Redesigning a minibinder against a bacterial IclR-ED domain

A lone phenylalanine is the only aromatic residue in the site we are studying on this bacterial IclR-ED domain-containing protein. Nearby are an exposed strand and a helix bearing both greasy and charged side chains. Every structure and binding effect here is a computed prediction, and nothing has been measured.

The target sequence is MISRIGSRAPAYCTAVGKALLSELPTEQVLELLKRIPLEKRTEMTITDPIKLLEELRITKERGYAVDNEEHEEGIKCYAALIRDYGGDVAGAISITGLCREFDRTEELKKPRTTLIKIAAEISRALGYANKERD

The starting minibinder, 63 residues long, is RYYFLAGIAVSPKNRKDRRDSRRELARLFASIVRKMAESTGDEEDRRFLEEAYRSAIELVNRS

In silico complex, binder last:
Amino acid sequence: MISRIGSRAPAYCTAVGKALLSELPTEQVLELLKRIPLEKRTEMTITDPIKLLEELRITKERGYAVDNEEHEEGIKCYAALIRDYGGDVAGAISITGLCREFDRTEELKKPRTTLIKIAAEISRALGYANKERD
Amino acid sequence: RYYFLAGIAVSPKNRKDRRDSRRELARLFASIVRKMAESTGDEEDRRFLEEAYRSAIELVNRS
Repeated sequence: MISRIGSRAPAYCTAVGKALLSELPTEQVLELLKRIPLEKRTEMTITDPIKLLEELRITKERGYAVDNEEHEEGIKCYAALIRDYGGDVAGAISITGLCREFDRTEELKKPRTTLIKIAAEISRALGYANKERD
Repeated sequence: RYYFLAGIAVSPKNRKDRRDSRRELARLFASIVRKMAESTGDEEDRRFLEEAYRSAIELVNRS
């Protein structure tokens, strides 16, 4: 188990955790899940390993992770990956806030879009050159 | 008005100096956000970015 000191929520129900997990091979995620049961924390928590793997696939494809009240009711979080010059994952950044602040109008979805831009700029500062162009 | 907290996680594959890596990422986050806030002409974007900056500075201070 990677260090749990300072961690308040399991990786499978946090946006940064799912973002990082989305870069792991499926078999590696399954090995982690043997040691970390998918305990329900809210009605939105993903507790089915197959559904979690699909969530991770979608996360990787779309380029950001969402914690949709999965670790705490009323709380939503977005996360995006940061890559180093070699293209390896260096980490993730996130923004967390109240669902009602994120879910107002489509015009107010700026937090997600801006977070993705910030992550891309951090990656660029680390030397990453993404051929896909975000 | 946005009401949020910024967060940073370092990749588990980086086993050395995780605290230093987190602090460096937090500094980059704050620096980039400030630069974006200074260059945007959109008041809503600037307010969001200023909030992100404040939160990122707290991450630097806690790292």

In the starting model, the binder's strand pairs with the target's strand along Ala92, Ser94 and Thr96, while two binder helices lie against the target helix carrying Thr114, Ile118 and Ile122. Each round makes one replacement in the parent sequence, meaning the best design so far, and is judged against it. Replaced residues belong to the binder, and the residues they touch belong to the target.

We begin with Glu44, which sits in the binder's second helix and has no lasting contact with the target. Tell me what aspartate in place of Glu44 does to predicted affinity.

Result: It leaves it about unchanged, and the parent sequence stays. Aspartate makes no steady contact either, so shortening this side chain while keeping its charge seems to matter little.

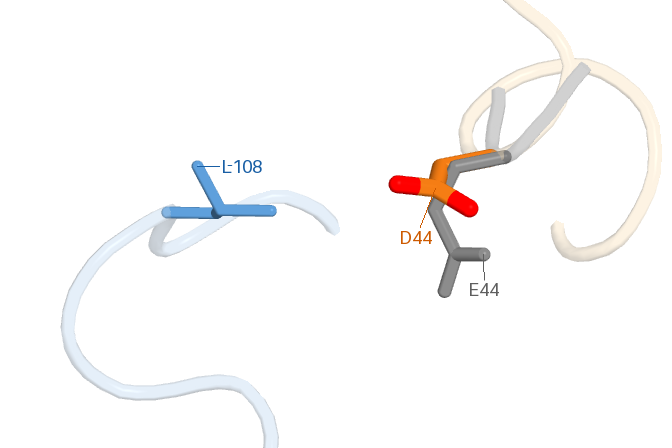
Aspartate in place of Glu44 near target Leu108, with the old side chain gray, the new one orange and target residues blue. Only one of the repeated predictions is pictured each time, with dashes for its possible hydrogen bonds; the text follows the consensus of the predictions, so the two can differ.

Ser11, in the loop after the binder's strand, nestles against Val89 and Ala90. It hydrogen-bonds to the backbone of Val89 and pairs backbones with Ala90. Would you expect glutamine in place of Ser11 to loosen the binder's hold?

Result: Yes, the predicted hold loosens, and serine stays. Glutamine keeps only the backbone bond to Ala90, and new contacts from binder Tyr3 and Phe4 do not compensate. The longer side chain probably cannot tuck in where serine does.

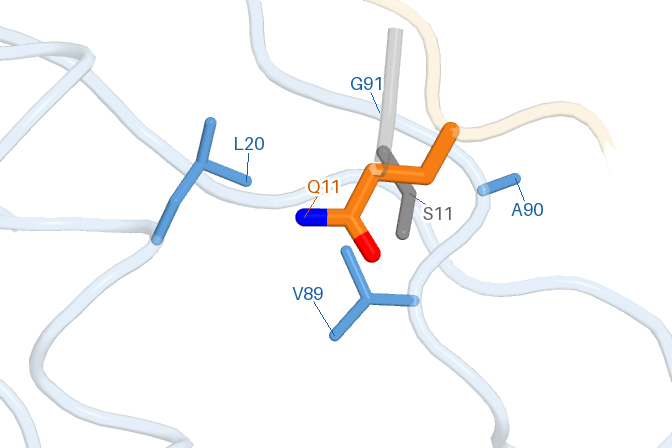
Glutamine in place of Ser11, with target Val89, Ala90 and Gly91.

Phe4, in the loop before the strand, only grazes Thr96 and Gly97. Is tyrosine in place of Phe4 harmful or helpful?

Result: Helpful, the prediction says, and Tyr4 enters the parent sequence. Its ring settles against Ile95, Pro111 and that lone phenylalanine, Phe102. Binder Ile32 also reaches target Ile118 and binder Asp45 hydrogen-bonds to target Thr114, though binder Leu25 leaves target Ile82. The added hydroxyl may favor a ring position that covers this hydrophobic patch.

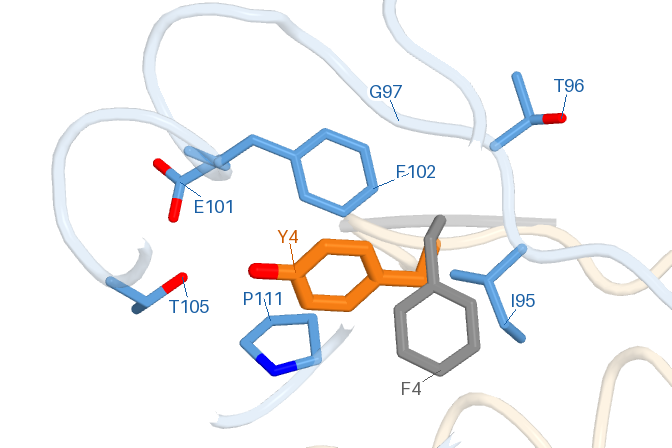
Tyrosine in place of Phe4, with target Ile95, Phe102 and Pro111.

Ala9, on the strand, touches Ile5 and Val16 and pairs backbones with Ala92. Does proline in place of Ala9 improve complementarity at the interface?

Result: No, predicted binding worsens greatly, so alanine stays. Proline touches Leu20 and Ala92, but the backbone bond is gone and the binder shifts, pulling its Tyr4 off target Phe102 and Pro111. Proline has no amide hydrogen to donate and fits poorly in a paired strand, which likely contributes.

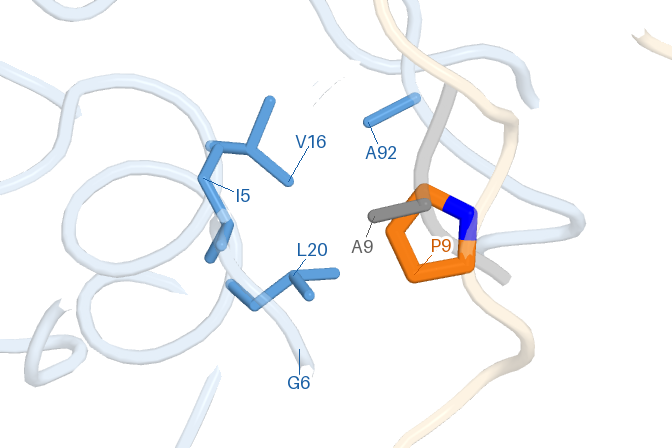
Proline in place of Ala9, with target Val16, Leu20 and Ala92.

Pro12, in the loop beyond the strand, rests on Ile2. Tell me what leucine in place of Pro12 does to predicted affinity.

Result: It lowers it sharply, and proline is kept. Leucine touches Met1 instead, the binder moves, and its Tyr4 loses the whole hydrophobic patch. Proline's rigidity may help hold the neighboring strand in position.

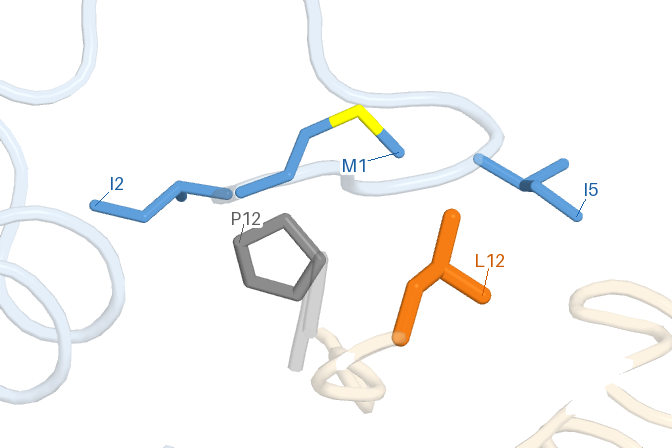
Leucine in place of Pro12, with target Met1, Ile2 and Ile5.

Return to Tyr4, lying against Ile95, Phe102 and Pro111. Would you expect lysine in place of Tyr4 to loosen the hold?

Result: Yes, it loosens greatly in the model, and tyrosine stays. Lysine merely brushes Thr96, and binder Ala9, Ile32 and Asp45 each lose a contact too. A flexible, charged chain is probably a poor substitute for a broad ring on a nonpolar surface.

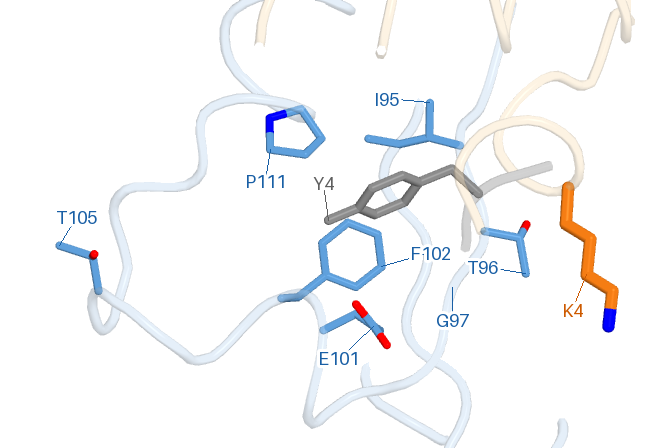
Lysine in place of Tyr4, with target Ile95, Thr96, Phe102 and Pro111.

Take the same tyrosine, with the same partners, and consider an uncharged side chain. Is glutamine in place of Tyr4 harmful or helpful?

Result: Very harmful, by the prediction, and the parent sequence stands. The binder shifts, and Gln4 takes over the backbone bond to target Thr96 from binder Leu5 while leaving the patch. Lysine's charge, then, is unlikely to be the whole problem.

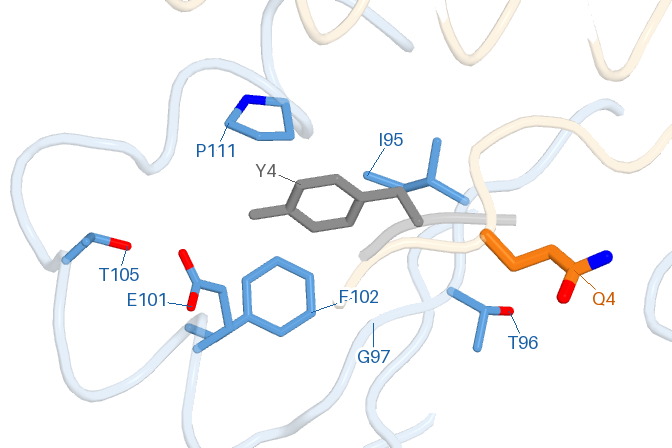
Glutamine in place of Tyr4, with target Ile95, Thr96 and Phe102.

Next door, Tyr3 leans on Glu101. Does leucine in place of Tyr3 improve complementarity?

Result: No, computed binding worsens, and Tyr3 stays. Leucine only skims Thr96, Gly97 and Leu98. Binder Asp45 loses its hydrogen bond to target Thr114, while binder Leu25 regains target Ile82. These scattered changes do not single out a cause.

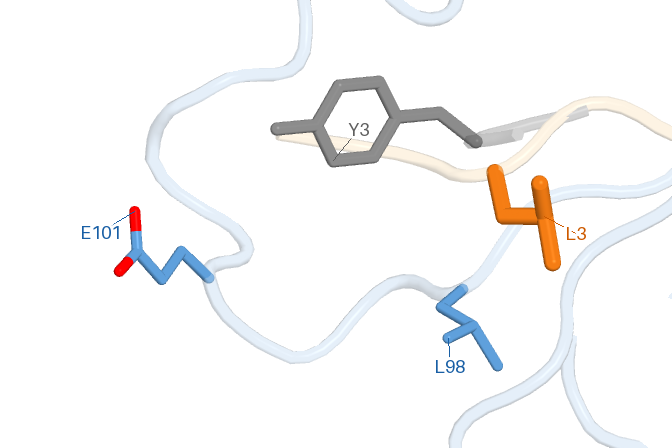
Leucine in place of Tyr3, with target Leu98 and Glu101.

Lys13, a loop residue, has only glancing contact with Leu24 and Gln28. Tell me what asparagine in place of Lys13 does to predicted affinity.

Result: It leaves it essentially where it was, so lysine stays. Asparagine finds no steady partner, suggesting that the lysine's length and charge add little here.

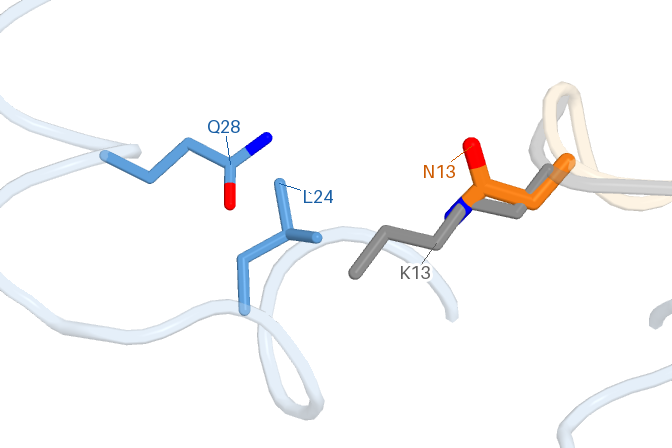
Asparagine in place of Lys13, with target Leu24 and Gln28.

Phe29, in the first helix, bridges the target's strand and helix by touching Ile93, Ile118 and Ile122. Would you expect methionine in place of Phe29 to loosen the hold?

Result: Yes, the modelled hold loosens greatly, and phenylalanine remains. Methionine keeps only Ile122, the binder shifts, and its Ala9 and Ile32 lose target Val16 and Ile118, respectively. Being hydrophobic is apparently not enough, and the groove seems to need the ring's breadth.

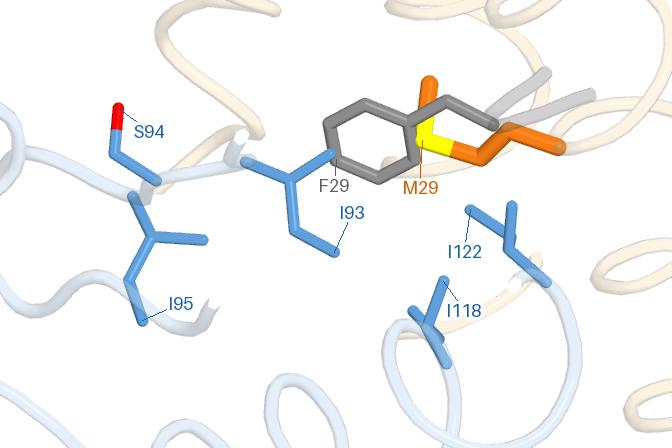
Methionine in place of Phe29, with target Ile93, Ile118 and Ile122.

Consider Tyr4 again, on its patch of Ile95, Phe102 and Pro111. Is asparagine in place of Tyr4 harmful or helpful?

Result: Strongly harmful, as computed, so tyrosine stays. Like glutamine, asparagine takes the Thr96 backbone bond from binder Leu5 and leaves the patch. Lysine, glutamine and asparagine together suggest a need for the ring, and the comparison with phenylalanine suggests the hydroxyl matters too.

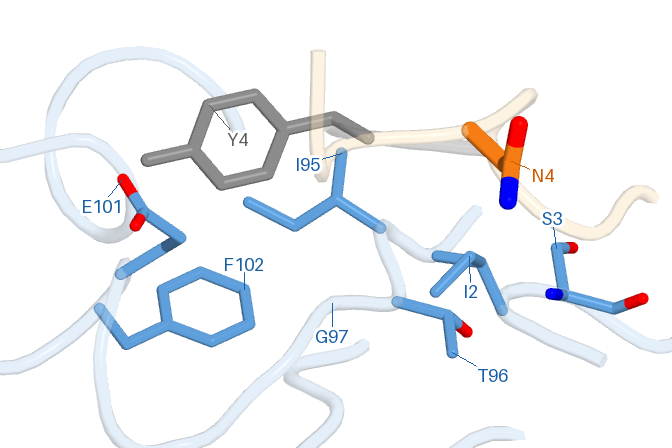
Asparagine in place of Tyr4, with target Ile95, Thr96 and Phe102.

Gly7, in the middle of the strand, hydrogen-bonds through its backbone to Ser94. Does serine in place of Gly7 improve complementarity?

Result: No, predicted binding becomes far worse, and glycine stays. Serine keeps the backbone pairing and makes its own hydrogen bond to Ser94, but binder Ala9 comes off target Val16. Even a small side chain may crowd this spot, so a new hydrogen bond need not be a gain.

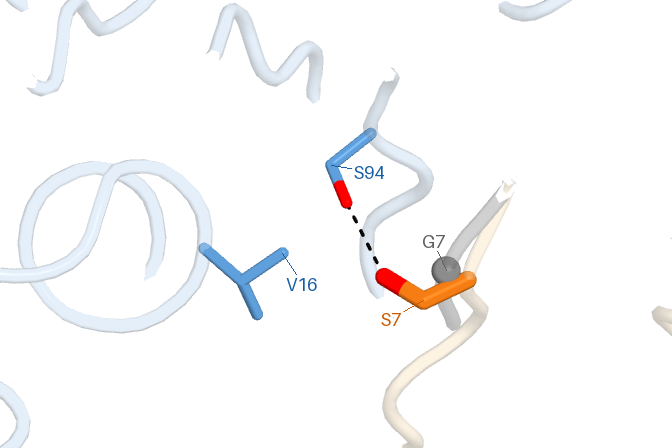
Serine in place of Gly7, with target Val16 and Ser94.

Its strand neighbor Ala6 lightly brushes Ser94 and Ile95. Tell me what leucine in place of Ala6 does to predicted affinity.

Result: It lowers it, and alanine is retained. Leucine engages those residues no more closely, while binder Ala9 loses target Val16 and binder Ile32 loses target Ile118. The added bulk perhaps disturbs how the binder sits.

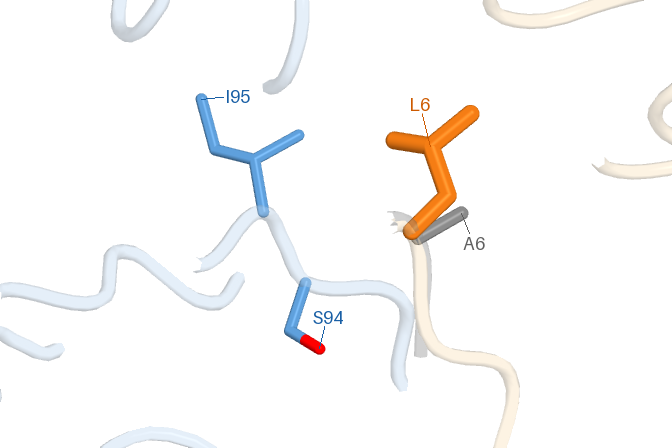
Leucine in place of Ala6, with target Ser94 and Ile95.

Val33, in the first helix, rests against Ile118. Would you expect serine in place of Val33 to loosen the hold?

Result: No, it tightens the predicted hold, and Ser33 joins Tyr4 in the parent sequence. Serine itself hardly reaches Ile118, but binder Leu49 now meets that residue and binder Phe29 gains target Ile95. The smaller side chain plausibly lets its larger neighbors settle closer.

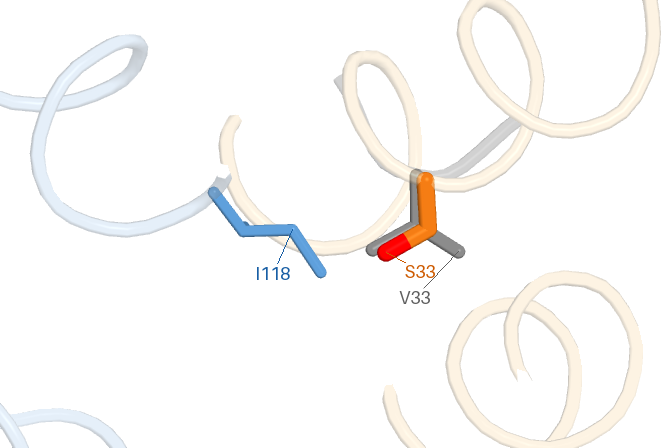
Serine in place of Val33, with target Ile118.

In this parent sequence, Ala9 touches Val16 and pairs backbones with Ala92. Is leucine in place of Ala9 harmful or helpful?

Result: Severely harmful, according to the model, so alanine stays. Leucine keeps the backbone bond but trades Val16 for Ile5 and Leu20. Binder Ile8 gains target Ile93, yet binder Tyr4 loses target Ile95 and Phe102. Since proline also gives up Val16, this position probably has room for little more than a methyl group.

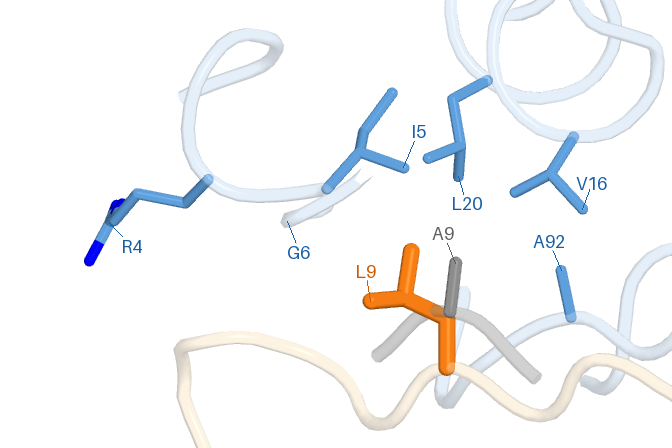
Leucine in place of Ala9, with target Ile5, Val16, Leu20 and Ala92.

Tyr3 still lies against Glu101. Does proline in place of Tyr3 improve complementarity?

Result: No, predicted binding is about unchanged, and tyrosine stays. Proline only grazes Thr96. The Glu101 contact therefore looks dispensable, and losing it cannot by itself explain why leucine fares worse here.

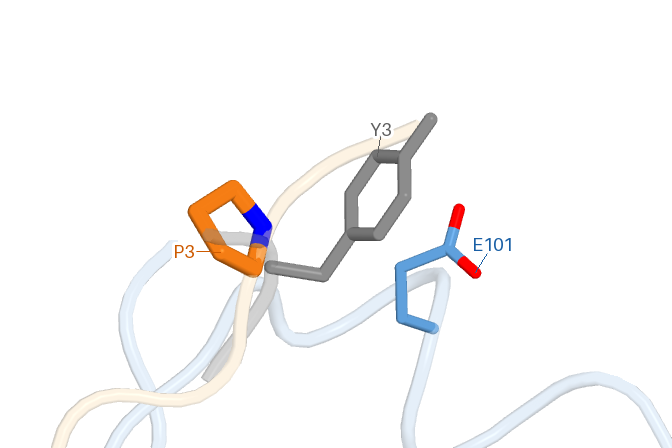
Proline in place of Tyr3, with target Glu101.

Ile32, in the first helix, touches Ile118, Glu121 and Ile122. Tell me what arginine in place of Ile32 does to predicted affinity.

Result: It lowers it steeply, and isoleucine is kept. Arginine still touches Glu121 but forms no salt bridge, and it loses both isoleucines. A nearby opposite charge does not appear to repay the lost hydrophobic contact.

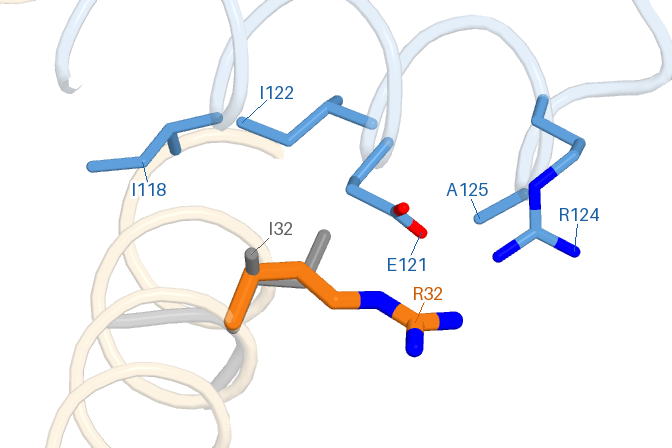
Arginine in place of Ile32, with target Ile118, Glu121 and Ile122.

Gly7 still pairs backbones with Ser94, but the parent sequence now carries Ser33. Would you expect serine in place of Gly7 to loosen the hold in this setting?

Result: Yes, the computed hold loosens, though less severely than before, and glycine stays. Serine again hydrogen-bonds to Ser94, this time with no contact lost elsewhere. Crowding remains plausible, but the contacts do not explain the decline.

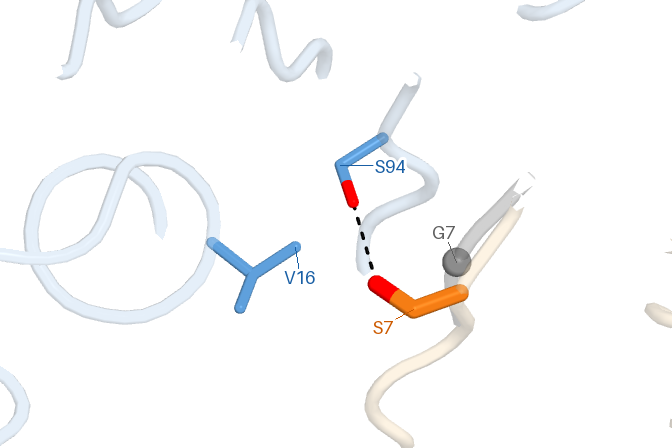
Serine in place of Gly7 in the Ser33 design, with target Val16 and Ser94.

Phe48, in the second helix, covers Ile95, Pro111 and Thr114. Is asparagine in place of Phe48 harmful or helpful?

Result: Very harmful, the prediction says, and phenylalanine stays. Asparagine has no steady contact, and the binder slips. Its Ala6 gains contacts with the target strand, but its Leu5, Phe29 and Asp45 each lose one, and its Glu44 comes near the like-charged target Glu107. The ring probably anchors this helix.

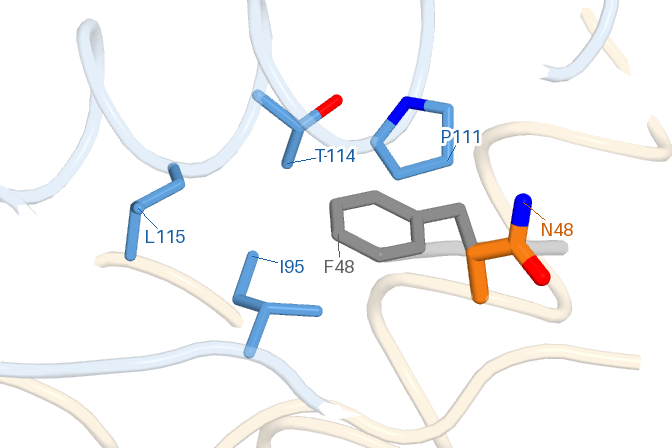
Asparagine in place of Phe48, with target Ile95, Pro111 and Thr114.

The best design overall carries tyrosine in place of Phe4 and serine in place of Val33. It is predicted to bind far better than the start, and its interface is modelled with confidence.

Its sequence is RYYYLAGIAVSPKNRKDRRDSRRELARLFASISRKMAESTGDEEDRRFLEEAYRSAIELVNRS

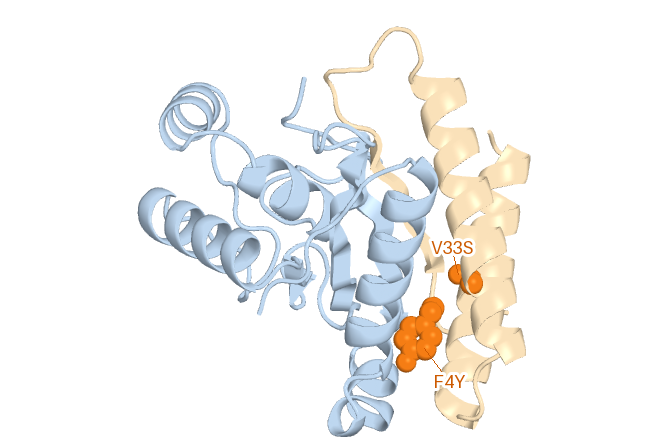
The final complex, with the target pale blue, the binder pale orange and the changed side chains as orange spheres.

So what does this target want? The predictions favor a binder strand whose Leu5, Gly7 and Ala9 pair backbones with target Thr96, Ser94 and Ala92. They favor small side chains at binder positions 6, 7, 9 and 11, followed by proline at 12.

They also favor well-placed rings. Binder Tyr4 covers target Ile95 and Phe102 and, in the final model, hydrogen-bonds to the backbone of Glu101. Binder Phe29 spans target Ile93, Ile95, Ile118 and Ile122, and binder Phe48 covers target Ile95, Pro111 and Thr114. Beside Phe29, the predictions prefer a hydrophobic Ile32 and a small Ser33. Binder Asp42 forms a salt bridge with target Lys110 and binder Asp45 bonds to target Thr114, though neither aspartate is varied here.

Binder positions 13 and 44 tolerate the replacements tried, and position 3 accepts proline but not leucine. The predictions argue against extra bulk or proline in the strand, against giving up the rings at 4, 29 and 48, and against a charged side chain at 32.